Q: How can a nanobody satisfy a site where greasy side chains lie among charged and polar groups? The target is a cytosolic fatty-acid binding protein domain-containing protein from Paragonimus.

Target: MSKFVGKWSLVKSENYEKLLERLGTARTARRLSAATNQDITIAMPEPDRMSIISECSLGRLERTFTLGEEFEYEDTDGVRVLALIKLEEPHKLVETQHRANTDLLIIRELRKDRMIMTVDYGEVRCVREYERQ

Starting nanobody: QVKLQQSGGGLVQPGGSLRLSCAASESFFRSSRMGWYRQAPGNQRELVATIRYNGITKYADSVKGRFTISRDNAKNTVYLQMNNLEPGDTAVYYCNLEQSVFEMIKLQYWGQGTQVTVSS

Here is the predicted structure of the unmutated complex.
Amino acid sequence: MSKFVGKWSLVKSENYEKLLERLGTARTARRLSAATNQDITIAMPEPDRMSIISECSLGRLERTFTLGEEFEYEDTDGVRVLALIKLEEPHKLVETQHRANTDLLIIRELRKDRMIMTVDYGEVRCVREYERQ
Amino acid sequence: QVKLQQSGGGLVQPGGSLRLSCAASESFFRSSRMGWYRQAPGNQRELVATIRYNGITKYADSVKGRFTISRDNAKNTVYLQMNNLEPGDTAVYYCNLEQSVFEMIKLQYWGQGTQVTVSS
């Protein structure tokens, strides 16, 4: 069972609002979301299938995918996003998203009881840290 | 706080036409999907039509060919042109805005509702 599986609470966030601005998210939504706590549930319903569930006071978002296989999701402005998520090491989960102009890279790393999520998009680097519940 | 202000609606005879409007208080249509839903008494709210910022549309089968959704991004406004109205189109129509927030949530906003009544 992957060490990523479990429930995680956001404890630190750097440059998330800046990342949202770079992605074209509206100002009101950026400010509201940056001020909101977040819980993440990671599950593996099958050996090669993973789900990542975000929950906050504003609602819930779930993604379910097969590790190592590209999958498509669609954002609301019609931009197609092709994502690939690989478990490159037992403690390192790497996600690449192919967006229209440039790629977005997400690295999730386990360090003790923390999950460190680093998002690189263009000139912006966002870091969000989660603590196991 | 995003506010959706609806206008249009009213009473019309079968075969008539109406145009609904929904204006957003902020310019954030770029990362959003707008839509129209309707709810008749005793029924659940149902999808009528959606439109993305890039103009891609979807329609419920019951309104295809009769209703047209469009958006004016400069005015932050979405429209629903309803032609060949039938008594079954009688409902309160709600404007909806859905906005995606990276790896966190999709936010939902609703207009106040507009009554459309189709009767002879």

A: It has to cover nonpolar surface while finding partners for the polar groups it takes out of water. All structures here are modelled, and their effects on binding are computed rather than measured. Each mutant is compared with the parent, the best design so far. Numbering runs sequentially along each chain, with no antibody scheme.

Q: What does M104T do in CDR3? The methionine rests against target S33, Q38 and C56, and its backbone hydrogen-bonds to S54.

A: It scores below the parent and is dropped. No reliable pose emerges, but threonine may be too short or awkwardly branched here.

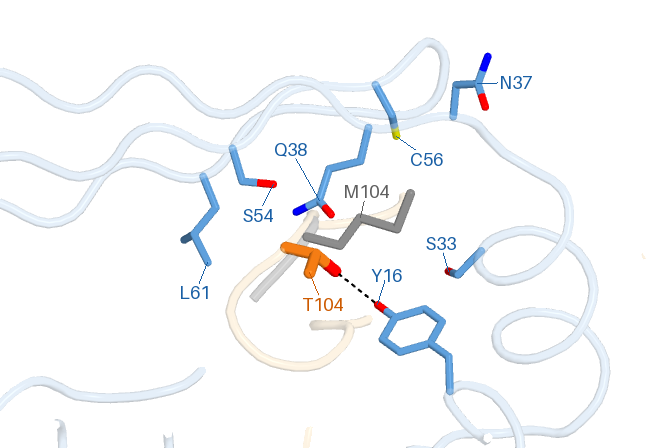
Binder M104T near target S33, Q38, S54 and C56, with the old side chain gray, the new one orange and target residues blue. Throughout, dashed lines are the polar contacts of just the one model drawn; only those that persist from model to model count as bonds in the text.

Q: And I105F/K106V? I105 lies against target L58 and G59, while K106 grazes target E74.

A: The pair is predicted to be neutral, so the parent stays. F105 adds target S33, C56 and R60, but binder L107 loses target L58, perhaps cancelling the gain.

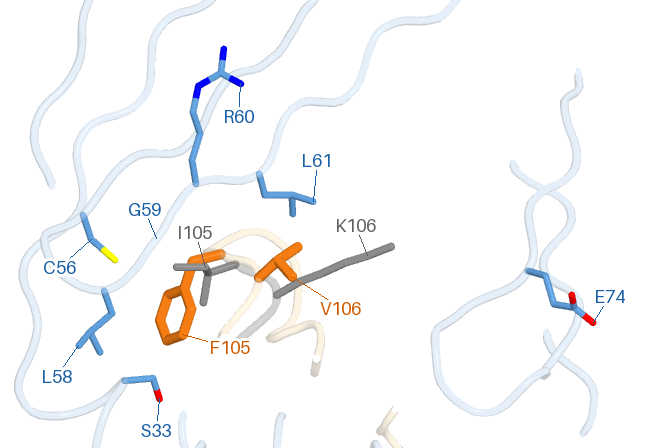
Binder I105F/K106V with target S33, C56, L58, G59, R60 and E74.

Q: What about F28W/V101Y? F28 in CDR1 has no steady contact, and V101 in CDR3 touches target L20.

A: This mutant is expected to reduce affinity sharply and cannot be placed reliably. Tyrosine may crowd the space beside target L20, though either replacement could be responsible.

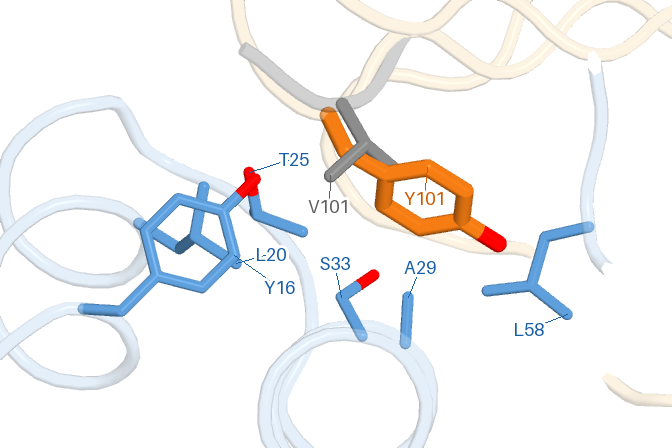
Binder V101Y near target Y16, L20 and T25.

Q: How does Q99E/I105Y fare? Q99 skims target A26 and A29, and I105 meets target L58 and G59.

A: It scores above the parent, and both replacements carry forward. Y105 extends to target C56 and R60, and binder K106 gains a backbone hydrogen bond with that arginine. E99 has no steady contact, so tyrosine is the likelier contributor, although it is not isolated.

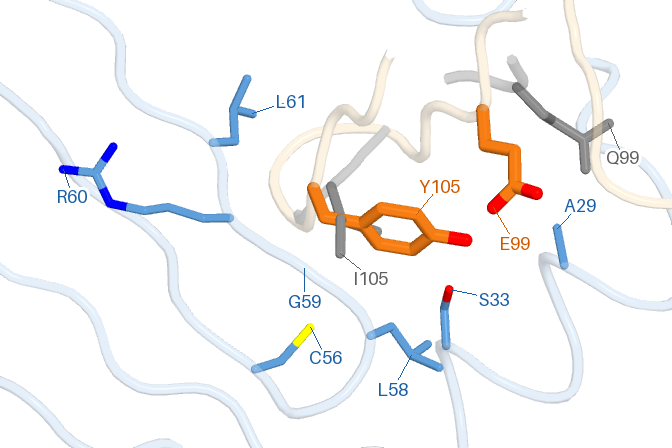
Binder Q99E/I105Y with target A29, C56, L58, G59 and R60.

Q: What of F29G/S100G? F29 brushes target A26 and T28, while S100 sits on target T76.

A: The pair is predicted to boost binding and joins the parent. The glycines make only glancing contact, but binder E26 now hydrogen-bonds to target T28. Losing side chains may let the loops settle more comfortably.

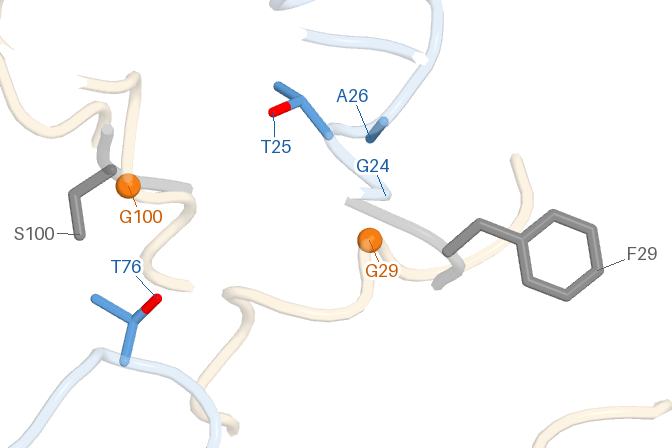
Binder F29G/S100G near target G24, T25, A26 and T76, with the old binder laid onto the new pose.

Q: And R30Y/R52P? R30 bonds backbone to backbone with target G24. R52, in CDR2, forms a salt bridge with target E74 and hydrogen-bonds to the target's T76 backbone.

A: This is predicted to be deleterious. Y30 keeps the backbone bond, but P52 merely rests on target D77 and G78. The loss of arginine's polar interactions is a plausible cause.

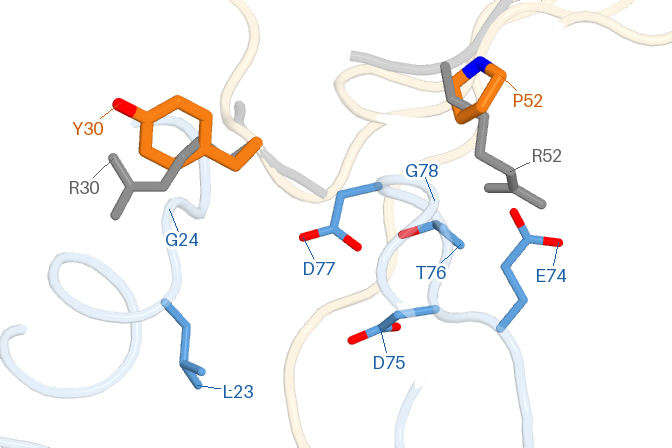
Binder R30Y/R52P beside target G24 and E74 through G78.

Q: What happens with G29D/F102S? G29 lightly touches target G24 through A26. F102 nestles among target L19, L23, L104, I106 and V119.

A: The mutant scores far below the parent, with no dependable pose. Serine probably leaves that hydrophobic pocket unfilled, though G29D may share the blame.

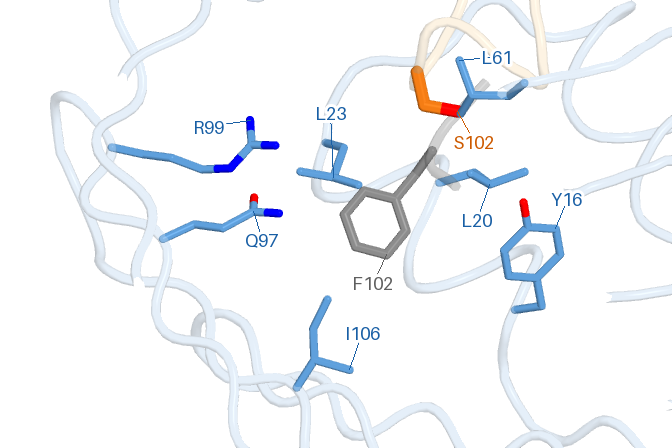
Binder F102S laid onto the earlier design's pose, near target Y16, L20, L23 and I106.

Q: How about S32K/Y105F? S32 grazes target T76. In this parent, Y105 hydrogen-bonds to target S33 besides packing against C56 and L58 through R60.

A: Binding is predicted to diminish. F105 loses the hydrogen bond and the contact with target R60, while K32 hardly engages. That suggests the tyrosine hydroxyl is useful, though the lysine could also carry a cost.

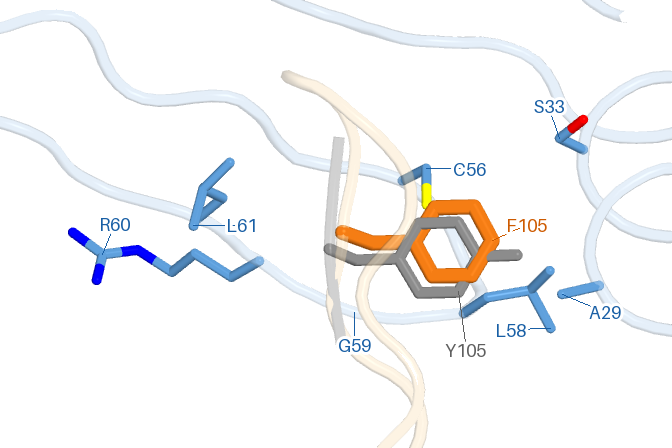
Binder Y105F with target S33, C56, L58, G59 and R60.

Q: What does R52T do alone, given the arginine's bonds to target E74 and T76?

A: It is expected to reduce affinity, so arginine stays. Threonine touches target D77 and G78 but, like proline, makes neither bond, which likely explains the loss.

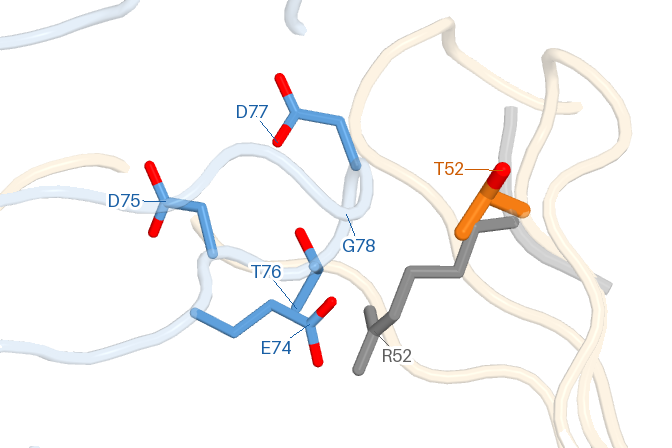
Binder R52T beside target E74 through G78.

Q: And R30V/V101M, where R30 holds target G24 and V101 meets target L20?

A: The prediction is strongly deleterious. V30 loses steady contact, and M101 lies against target T25, A29 and S33 instead of L20. The longer chain may not fit valine's niche, but the effects cannot be separated.

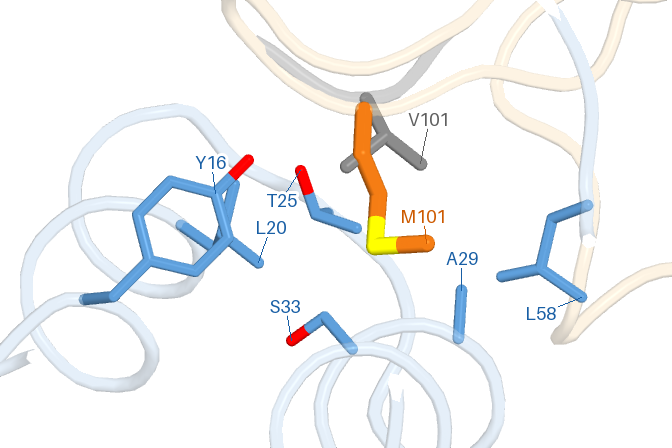
Binder M101 replacing V101 near target L20, T25, A29 and S33.

Q: What about M104D? The methionine now contacts target Y16, T36, Q38 and C56.

A: Aspartate is expected to enhance affinity and is kept. It hydrogen-bonds to target Y16 and Q38 and retains the backbone bond to S54, while binder E103 gains bonds to target Y73 and Q97. This spot seems to reward a carboxylate that reaches its polar groups, which threonine may fail to do.

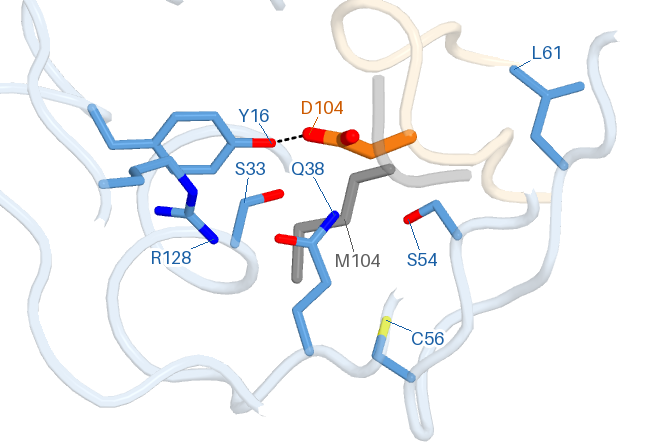
Binder M104D with target Y16, Q38, S54 and C56.

Q: How does G29I/L107V compare? G29 skims the target's G24 through A26 loop, and L107 leans on target A29 and L58.

A: It scores far below the parent. Neither new residue holds a steady contact, and binder R30 loses its backbone bond to target G24. Isoleucine may distort CDR1, while valine may lack leucine's reach.

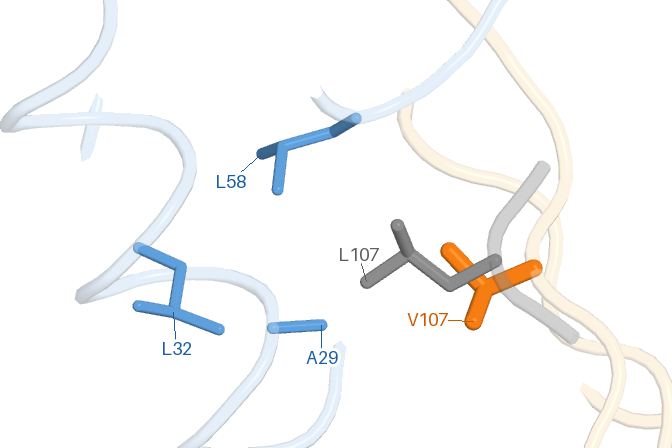
Binder L107V near target A29, L32 and L58.

Q: And S31N/R52T? The S31 backbone bonds to target T76. R52 pairs with target E74 and bonds to the target backbone at D75 and T76.

A: The combination is predicted to be beneficial and becomes the parent. N31 hydrogen-bonds to the backbone of target T76 and D77, T52 to that of D77, and binder I56 reaches target G78. Since R52T alone scores below an earlier parent, asparagine may supply the gain or help threonine grip this loop.

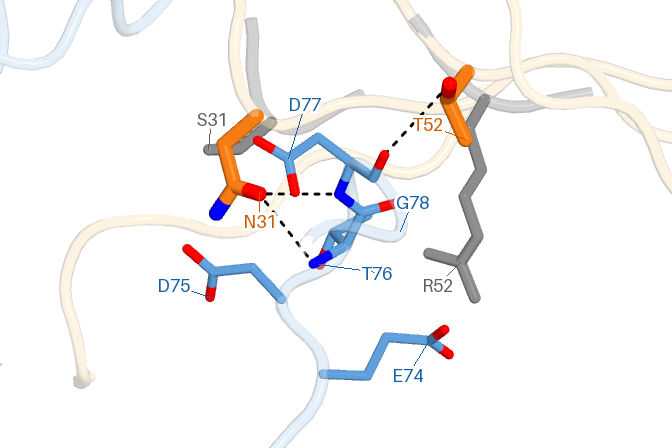
Binder S31N/R52T along target E74 through G78.

Q: What does G29N do, given glycine's faint contact with target G24 through A26?

A: It is predicted to diminish binding greatly. N29 touches target T25 and bonds to the A26 backbone, but binder E26 and E99 lose their bonds to the target backbone, and binder V2 leaves target T28. Glycine's small size or flexibility probably lets those residues engage.

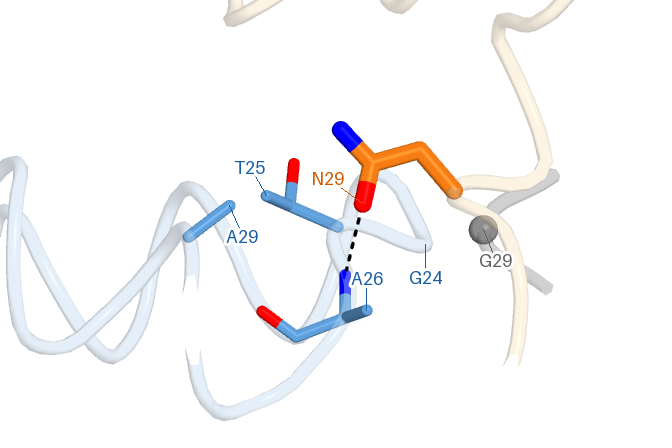
Binder G29N beside target G24, T25 and A26.

Q: What of N31V/E98N? N31 bonds to the backbone of target T76 and D77, and E98 also rests on T76.

A: The mutant scores below the parent. Both new residues only brush the target. Valine's side chain cannot hydrogen-bond, a likely cost, although E98N may contribute.

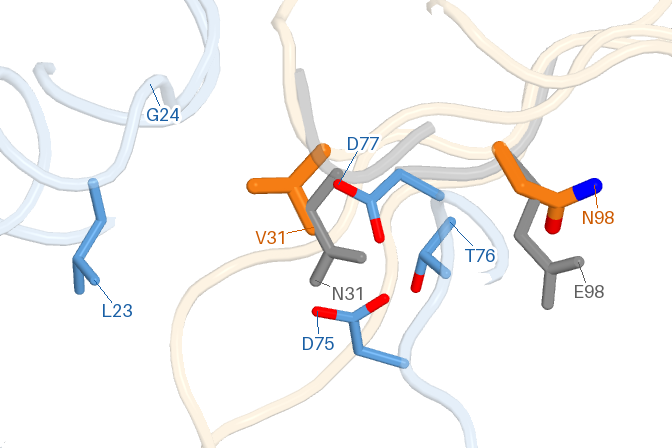
Binder N31V/E98N with target D75, T76 and D77.

Q: And T52S/D104T? T52 bonds to the target's D77 backbone, and D104 to target Y16 and Q38.

A: Reduced affinity is expected. S52 has no steady contact, and T104 trades aspartate's bonds for backbone bonds to target R60 and T76. Either loss could account for it.

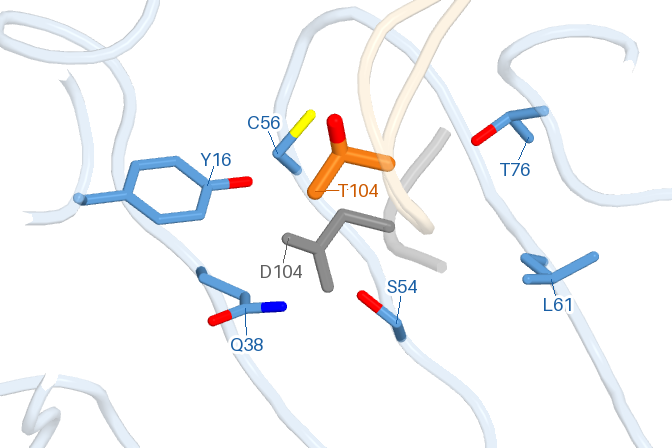
Binder D104T near target Y16, Q38, S54 and T76.

Q: How about V101T, at the valine that touches target L20?

A: It is predicted to be deleterious. Threonine only grazes that leucine, and binder E103 loses its bond to target Y73. The two side chains have similar shapes, so exchanging a methyl for a hydroxyl probably suits this nonpolar spot poorly.

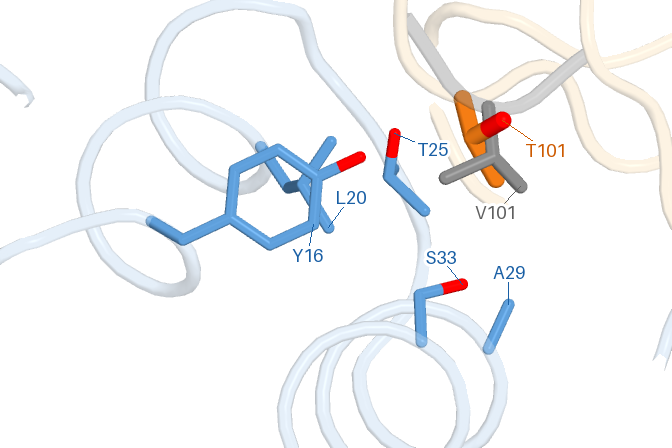
Binder V101T with target Y16, L20, T25 and S33.

Q: Which design comes out best overall?

A: The one carrying F29G/S31N/R52T/Q99E/S100G/M104D/I105Y. It scores far above the start, and its interface is confidently modelled.

Final nanobody: QVKLQQSGGGLVQPGGSLRLSCAASESFGRNSRMGWYRQAPGNQRELVATITYNGITKYADSVKGRFTISRDNAKNTVYLQMNNLEPGDTAVYYCNLEEGVFEDYKLQYWGQGTQVTVSS

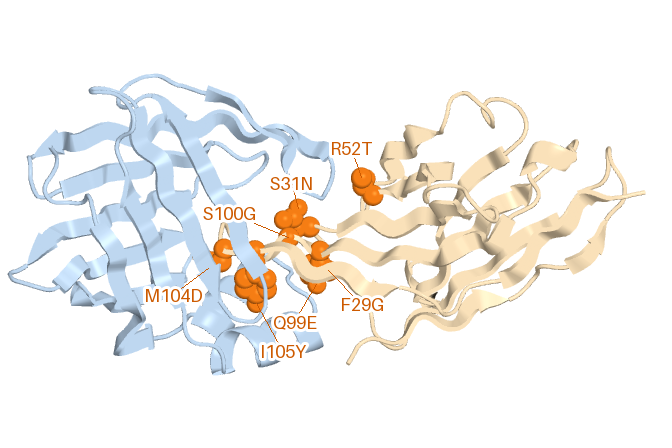
The whole final complex, with the target pale blue, the binder pale orange and side chains that differ from the start as orange spheres.

Q: So what does this target want from a binder?

A: The predictions favor a CDR3 that matches both sides of the site's chemistry. Its nonpolar anchors are a compact V101 against target L20, an aromatic F102 in the leucine-rich pocket, and L107 on target A29. Among them sit the polar partners: binder E103 forms salt bridges with target R63 and R99, D104 bonds to target Y16 and Q38, and Y105 combines ring packing with a bond to target S33.

Outside CDR3, they favor glycine at binder position 29, with E26 holding target T28 and the R30 backbone holding target G24. Binder N31 and T52 together supply hydrogen bonds to the backbone of the target's T76 and D77 loop.

They disfavor threonine at binder 101 or 104, asparagine at 29, and removing R52 without compensating bonds. Less certainly, since the evidence comes from paired replacements, they also disfavor bulk at 101, other side chains at 29, and shrinking F102 or L107.